# Mutating a nanobody against an HTH-like domain

The nanobody covered a largely helical patch on an HTH-like domain-containing protein from Alphaproteobacteria. On this surface, hydrophobic side chains lay among polar and charged ones, with loop residues alongside.

Target sequence: MTTDQLAQILKGRYANAGRGLTVTSVHLFGIEFAEALKGHPLKEICAHANVPVSYHTEIHKGMKLSPFVTLKP

Starting nanobody sequence: QVQLVESGGGLVQAGGSLRLSCAASGIEIFLYYLAWYRQDPGKQRALVARITLTGRTYYDDSVKGRFTISRDNAKNTVHLQMNSLKPEDTAVYYCNARLFGETDGYWGQGTQVTVSS

This is the structural model for those sequences.
């Protein structure tokens, strides 16, 4: 997956997150796309997704959780 | 304006194969979870196969090992390869595209699959 595709996915999920779930949506993104995100610039993904750039740390937290969880379908 | 258009259905003898295709317009499918459902007369639509944005798949137990879902993000299409068809596979098949957290998403008009004994 390209950096731009990952940013577009994050953008849509962040913008459509329910109230109080915006950071949760970033964690879930990191969990689901942990493998695809390897080697990609997380700060750039946040910027292109119109997500606060500091939330790259929240993406990374989701990536760290990924080996320990499975997302519901 | 979003459209999902199914094709590839038809009449086939038991043991045969069909490949269903679903062409999407008005959306970019790489953002979507994609699925095939079937509907029998008088029944609710039932999940047949699902594929995630990363390519993970799920199959109903009745089709495991016979059906394969795939996505082609470059061509904006999703497919269902249907092998070893049985008369019980006869139904209308629908393509579905759904965003994360969305309950219903977009549906095609369906394509009839008929398997004769």
């Amino acid at each position: 997956m390209t950096t731009d595709q990952l940013a577009q996915i994050l953008k849509g999920r962040y913008a459509n997150a329910g109230r109080g779930l915006t950071v949760t949506s970033v964690h879930l993104f990191g969990i689901e796309f942990a493998e695809a995100l390897k080697g990609h610039p997380l700060k750039e993904i946040c910027a292109h997704a119109n997500v606060p750039v500091s939330y790259h740390t929240e993406i990374h937290k989701g990536m760290k959780l990924s080996p320990f969880v499975t997302l519901k379908p | 304006q979003v459209q999902l258009v199914e094709s590839g259905g038809g009449l086939v003898q038991a043991g045969g194969s069909l490949r269903l295709s679903c062409a999407a317009s008005g959306i970019e499918i790489f953002l979507y979870y994609l699925a095939w459902y079937r509907q029998d007369p008088g029944k609710q639509r039932a999940l047949v196969a699902r594929i995630t944005l990363t390519g993970r798949t799920y199959y109903d137990d009745s089709v495991k090992g016979r059906f394969t879902i795939s996505r082609d993000n470059a061509k904006n299409t999703v497919h269902l390869q249907m092998n070893s068809l049985k008369p019980e596979d006869t139904a209308v098949y629908y393509c579905n595209a759904r965003l994360f957290g969305e309950t219903d998403g977009y549906w095609g008009q369906g394509t009839q699959v008929t398997v004769s004994s």

Residues were numbered sequentially along each chain, without an antibody numbering scheme. All structures and outcomes came from computational prediction, and none was measured.

In the starting model, the binder's CDR1 placed F30 against target Q5, Q8 and I9, and L31 against the latter two, while Y33 hydrogen-bonded to target R13 and E32. In CDR2, L53 touched target I9 and F33, T54 touched target F33, and R50 reached target P73. In CDR3, F100 lay against target R13 and L28. Each step was compared with the baseline, the best design up to that point.

## R to G at position 50 and R to L at position 98

These mutations appeared strongly unfavorable to predicted binding. Binder R50 had rested on target P73, which R98 in CDR3 only grazed. The variant could not be placed reliably on the target, so its contacts were unknown. Losing both long side chains may have left P73 uncovered. The baseline stood.

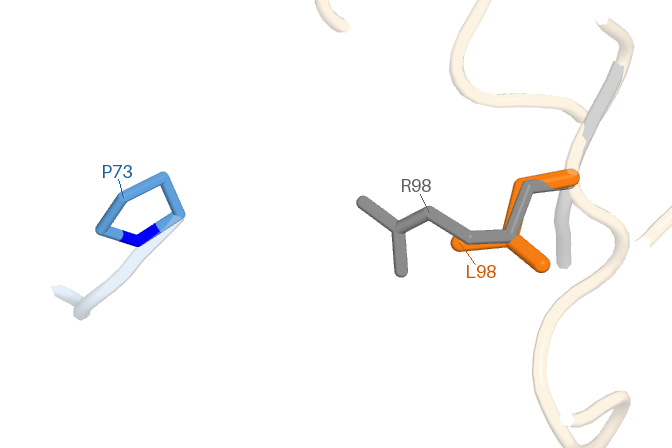
R to L at position 98 near target P73, overlaid on the earlier pose, with the old side chain gray, the new one orange and target residues blue. These views use one predicted model apiece and draw its polar contacts as dashes; the discussion ignores those that don't recur across predictions.

## F to Y at position 30 and L to P at position 53

This variant was predicted to bind more tightly and became the baseline. Binder Y30 kept target Q5 and I9 but lost Q8, while P53 kept target F33 and lost I9. Fewer contacts did not explain the gain. Proline stacks well on aromatic rings and might have stiffened CDR2, although neither mutation was tested alone.

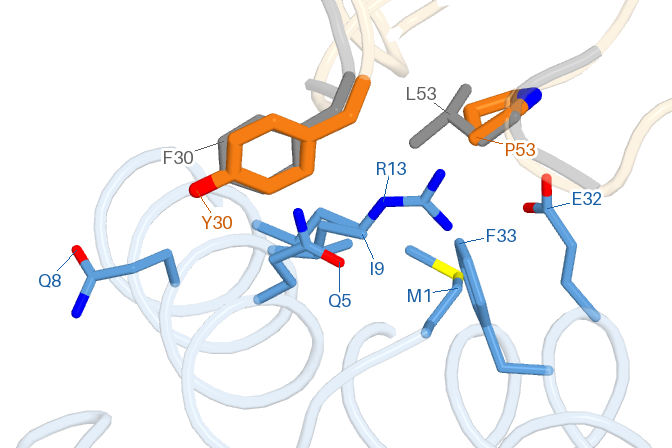
F to Y at position 30 and L to P at position 53, near target Q5, I9 and F33.

## Y to R at position 30 and Y to R at position 58

The sequence with both arginines was expected to bind far more loosely and was discarded. Binder Y30 had covered target Q5 and I9, whereas Y58 in CDR2 had no consistent partner. No dependable complex emerged. A flexible, charged side chain was plausibly a poor substitute for a ring beside the hydrophobic I9.

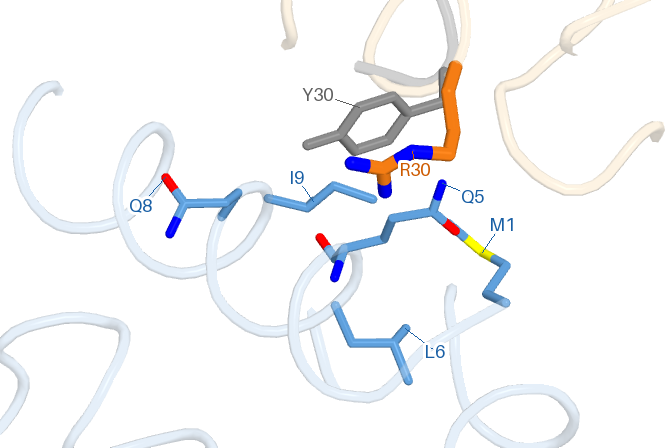
Y to R at position 30 near target Q5 and I9, overlaid on the earlier pose.

## L to A at position 31 and Y to F at position 58

The computed verdict was beneficial, and both mutations entered the baseline. Binder A31 retained target I9 but no longer reached Q8. Without the hydroxyl, F58 settled against target P73, while binder R50 largely withdrew from it. A nonpolar ring suits proline, and the smaller A31 may have eased the fit, but their contributions could not be separated.

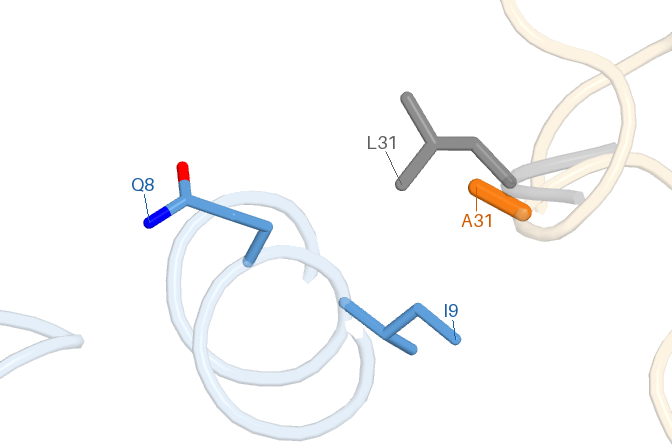
L to A at position 31, near target Q8 and I9.

## A to Y at position 31 and Y to S at position 33

With these mutations, the modelled association deteriorated sharply, and the baseline was kept. The binder's placement became uncertain. Serine was probably too short to reproduce the hydrogen bonds from binder Y33 to target R13 and E32, and tyrosine may have crowded the spot where A31 had met target I9.

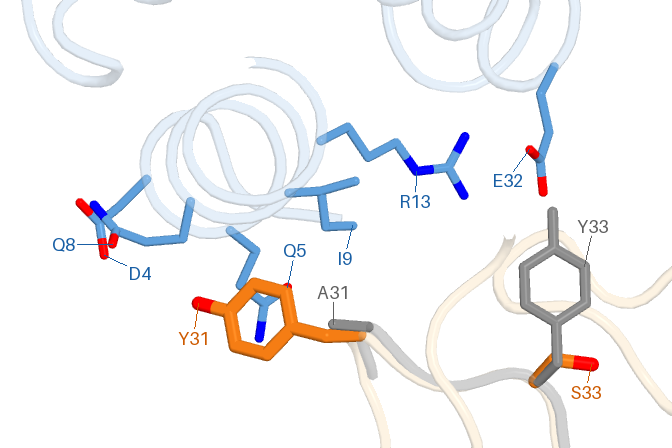
A to Y at position 31 and Y to S at position 33 near target I9, R13 and E32, overlaid on the earlier pose.

## Y to W at position 30 and T to W at position 54

Introducing both tryptophans greatly weakened predicted binding, and neither was retained. Binder Y30 had lain on target Q5 and I9, and T54 on target F33. The variant gave no trustworthy arrangement, perhaps because one or both sites lacked room for so large a ring.

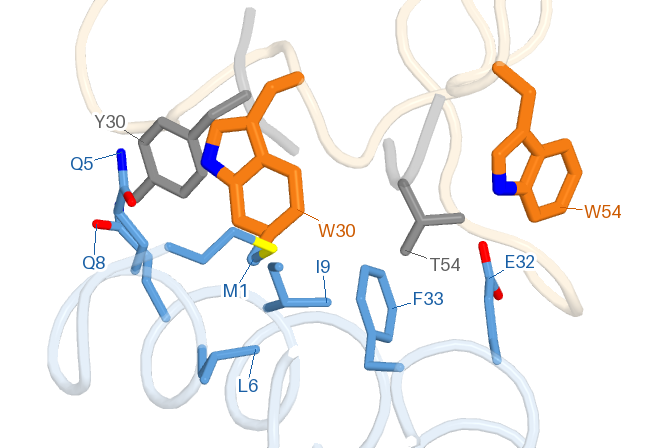
Y to W at position 30 and T to W at position 54, near target Q5, I9 and F33.

## P to N at position 53 and T to N at position 54

The two asparagines appeared highly unfavorable to computed binding and were dropped. Binder P53 and T54 had both leaned on target F33, and their replacements left the complex poorly defined. Polar amides probably covered that ring less well than the proline ring and threonine methyl group had.

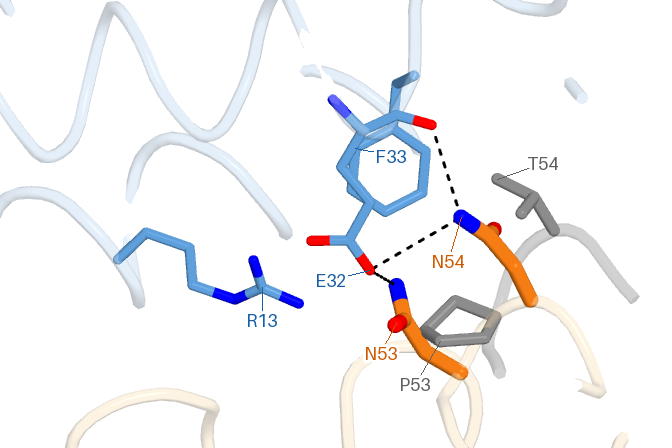
P to N at position 53 and T to N at position 54, near target E32 and F33.

## Y to F at position 30 and R to L at position 50

This binder was predicted to be tighter and became the baseline. The restored F30 regained target Q8 alongside Q5 and I9. Binder L50 sat against target P73, which R50 had only brushed, a sensible pairing of nonpolar side chains.

Elsewhere, binder Y33 lost its hydrogen bond to target R13 but gained contact with P73. Binder R56 and R98 formed hydrogen bonds to the backbone of target L71 and P73, respectively. A closer grip on this loop may have produced the gain, though neither mutation could be credited alone.

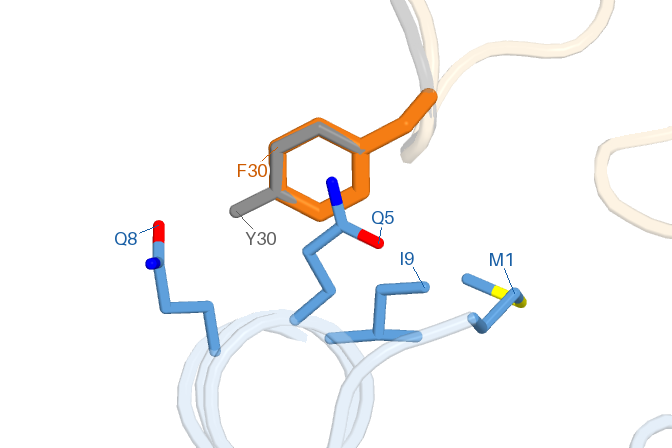
Y to F at position 30, near target Q5, Q8 and I9.

## T to R at position 54 and F to V at position 58

This sequence was expected to bind much more loosely, so the baseline remained. Binder T54 had nestled against target E32 and F33, and F58 against target P73. No reliable complex was obtained. Arginine may have been too bulky despite the nearby acid, and valine too short to reach P73.

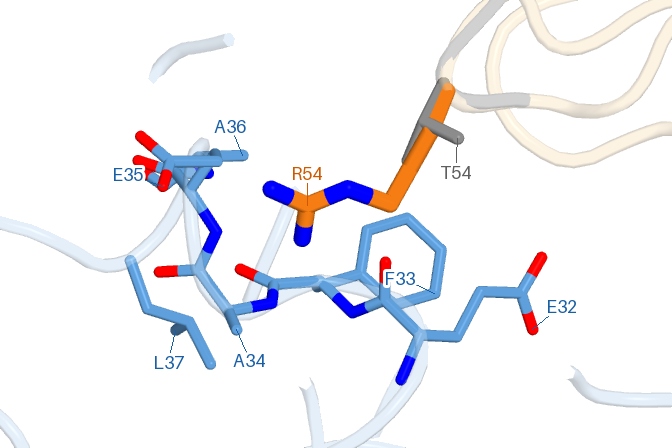
T to R at position 54 near target E32 and F33, overlaid on the earlier pose.

## F to V at position 30 and F to I at position 100

The computed verdict was strongly detrimental, and the variant was set aside. Binder F30 had spanned target Q5, Q8 and I9, and F100 had covered target R13 and L28. Without them, the binding geometry was unresolved. Branched side chains kept the hydrophobicity but presumably lacked the rings' reach and flat faces.

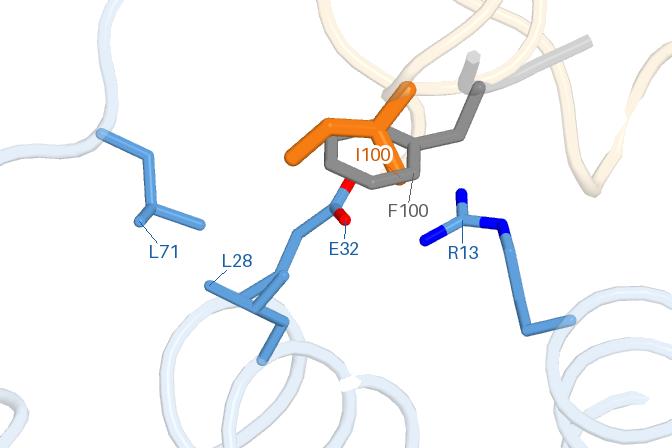
F to I at position 100, near target R13 and L28.

## Y to R at position 33 and T to I at position 52

Here the modelled association worsened greatly, leaving the baseline unchanged. Binder Y33 had hydrogen-bonded to target E32 and touched P73, while T52 in CDR2 had only skimmed E32. The new contacts could not be established. Arginine might have been repelled by target R13, and isoleucine offered the acid no polar partner.

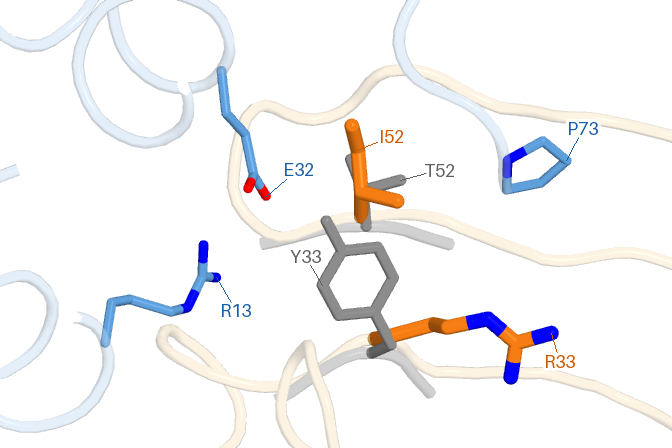
Y to R at position 33 and T to I at position 52, near target R13, E32 and P73.

## G to D at position 55 and E to K at position 102

Predicted binding was essentially unchanged, and the mutations were not adopted. Neither position, in CDR2 and CDR3 respectively, consistently touched the target before or afterward, which probably explained the tolerance. Binder R56 lost its hydrogen bond to the backbone of target L71 without an evident net cost.

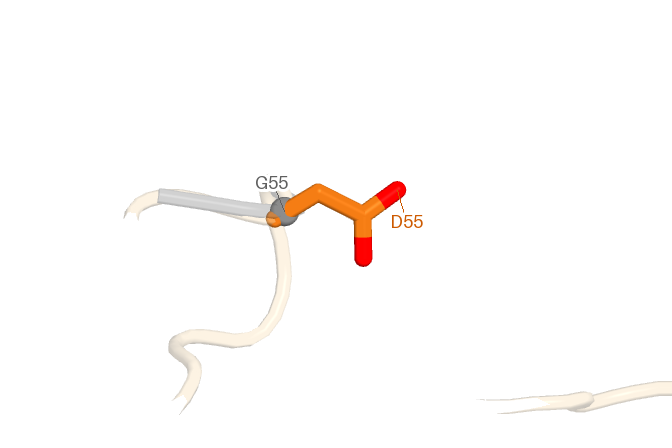
G to D at position 55, with no target residue close enough to be drawn.

## P to E at position 53 and F to W at position 58

These mutations appeared very unfavorable to predicted binding and were rejected. Binder E53 still touched target F33 and formed a salt bridge with target R13, but lay near the like charge of target E32. Binder W58 stayed on target P73.

Target E32 gained hydrogen bonds from binder T52 and T54 and a salt bridge with R56. However, binder Y33 lost both E32 and P73, and R98 lost its backbone bond to P73. Those losses and the repulsion may have outweighed the new polar contacts.

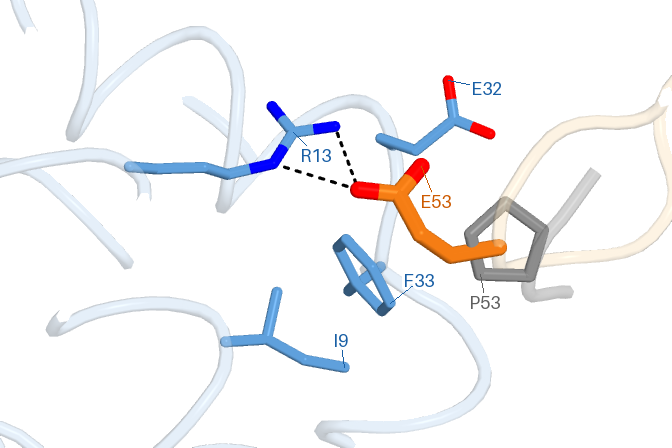
P to E at position 53, near target R13, E32 and F33.

## F to V at position 30 and F to L at position 100

This binder was predicted to be far looser, and the baseline stood. Its position on the target was uncertain. Leucine, like isoleucine, may have replaced the ring against target R13 and L28 poorly, but both variants also carried V30, which could have accounted for either result.

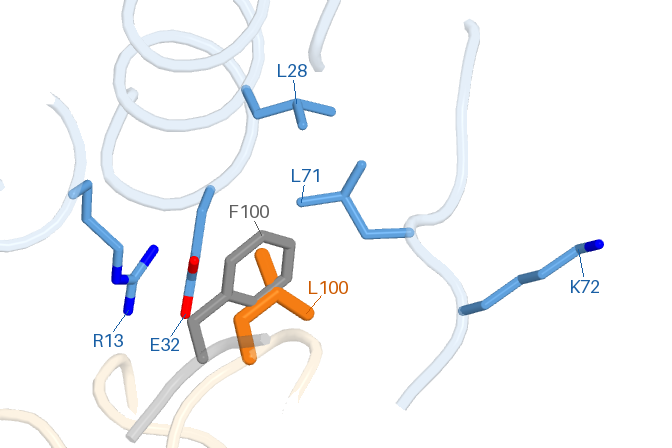
F to L at position 100, near target R13 and L28.

## A to L at position 31 and L to R at position 50

The sequence with these two reversions was expected to bind much more weakly and was not kept. Binder L31 pressed on target Q8 and I9, whereas A31 had only grazed I9. Binder R50 still touched target P73, and Y33 regained target R13. However, Y33 left P73, and binder R56 and R98 lost their backbone bonds, suggesting a looser hold on the target loop.

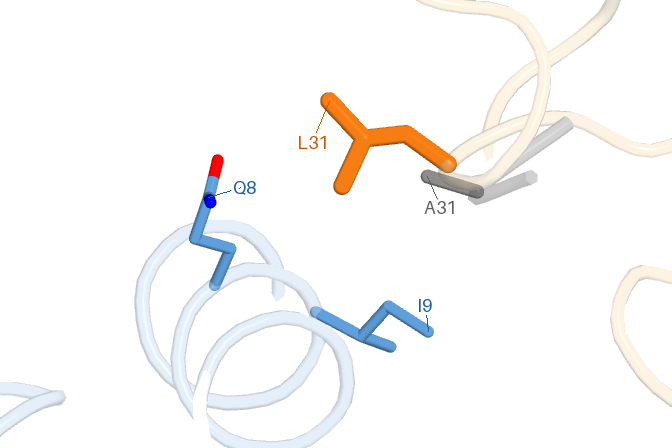
A to L at position 31, near target Q8 and I9.

## A to L at position 31 and Y to K at position 33

The computed verdict was severely detrimental, so the baseline remained. Binder L31 again reached target Q8 and I9. Binder K33 touched target P73 and hydrogen-bonded to its backbone, but the bonds from Y33 to target E32 and from R98 to P73 disappeared. Lysine apparently could not fill both of tyrosine's roles, although L31 may have shared the blame.

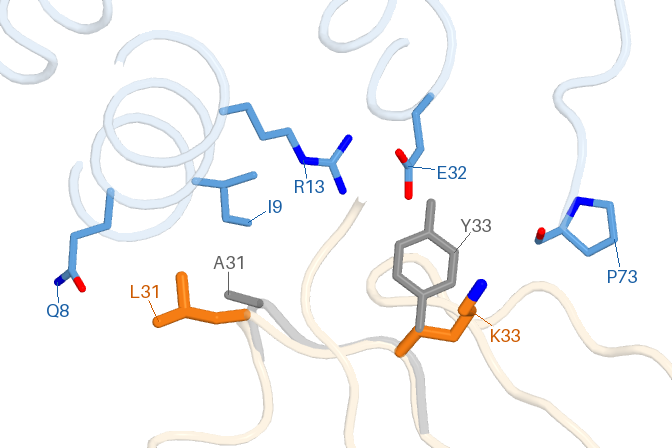
A to L at position 31 and Y to K at position 33, near target Q8, I9, E32 and P73.

## P to L at position 53 and F to L at position 100

With both leucines, the modelled association deteriorated greatly, and neither was carried forward. No credible placement showed whether the contacts with target F33, R13 and L28 survived. Binder L53 had been compatible with the starting complex, so suspicion fell more on the loss of F100, though this remained an inference.

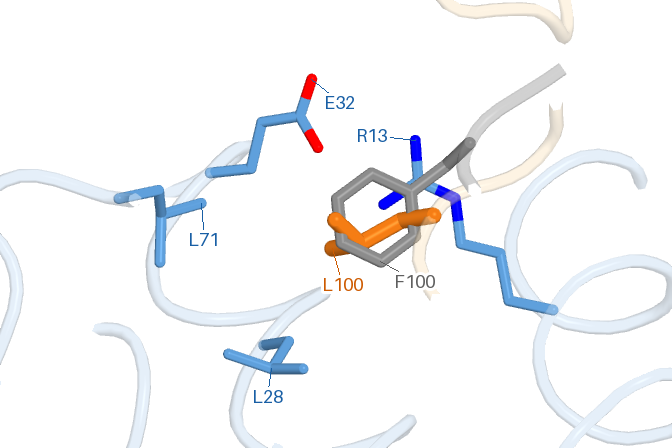
F to L at position 100, near target R13, L28 and E32.

## The final design

The best design carried L to A at position 31, R to L at position 50, L to P at position 53 and Y to F at position 58. It was predicted to bind far better than the starting nanobody, through a confidently modelled interface.

Final nanobody sequence: QVQLVESGGGLVQAGGSLRLSCAASGIEIFAYYLAWYRQDPGKQRALVALITPTGRTFYDDSVKGRFTISRDNAKNTVHLQMNSLKPEDTAVYYCNARLFGETDGYWGQGTQVTVSS

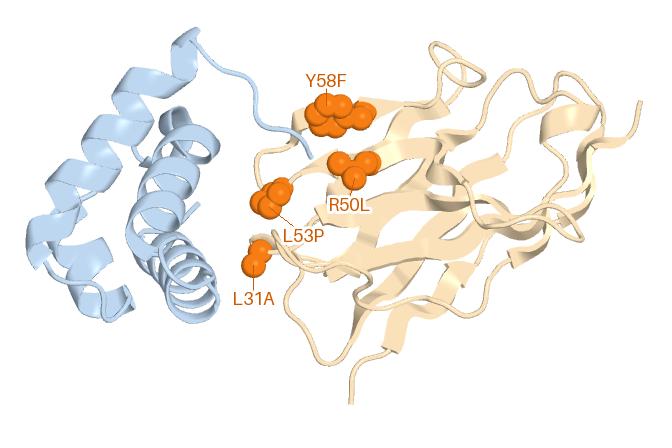
The final complex, with the target pale blue, the binder pale orange and side chains differing from the start as orange spheres.

The predictions favored aromatic rings at binder F30, against target Q5, Q8 and I9, and F100, against target R13 and L28. They favored a small residue at position 31, and compact P53 and T54 against target F33. Binder Y33 supplied both a hydrogen bond to target E32 and contact with P73. Nonpolar L50 and F58 also covered that proline, while R56 and R98 bonded to the loop's backbone, although the R56 bond seemed dispensable.

Because mutations came in pairs, individual preferences remained tentative. The predictions argued against giving up the rings at positions 30, 33, 58 and 100, adding bulk at 31 or 54, using tryptophan at 30 or 58, and placing an acid beside target E32. Extra contacts were not favored when they came with a weaker hold on the loop around target P73.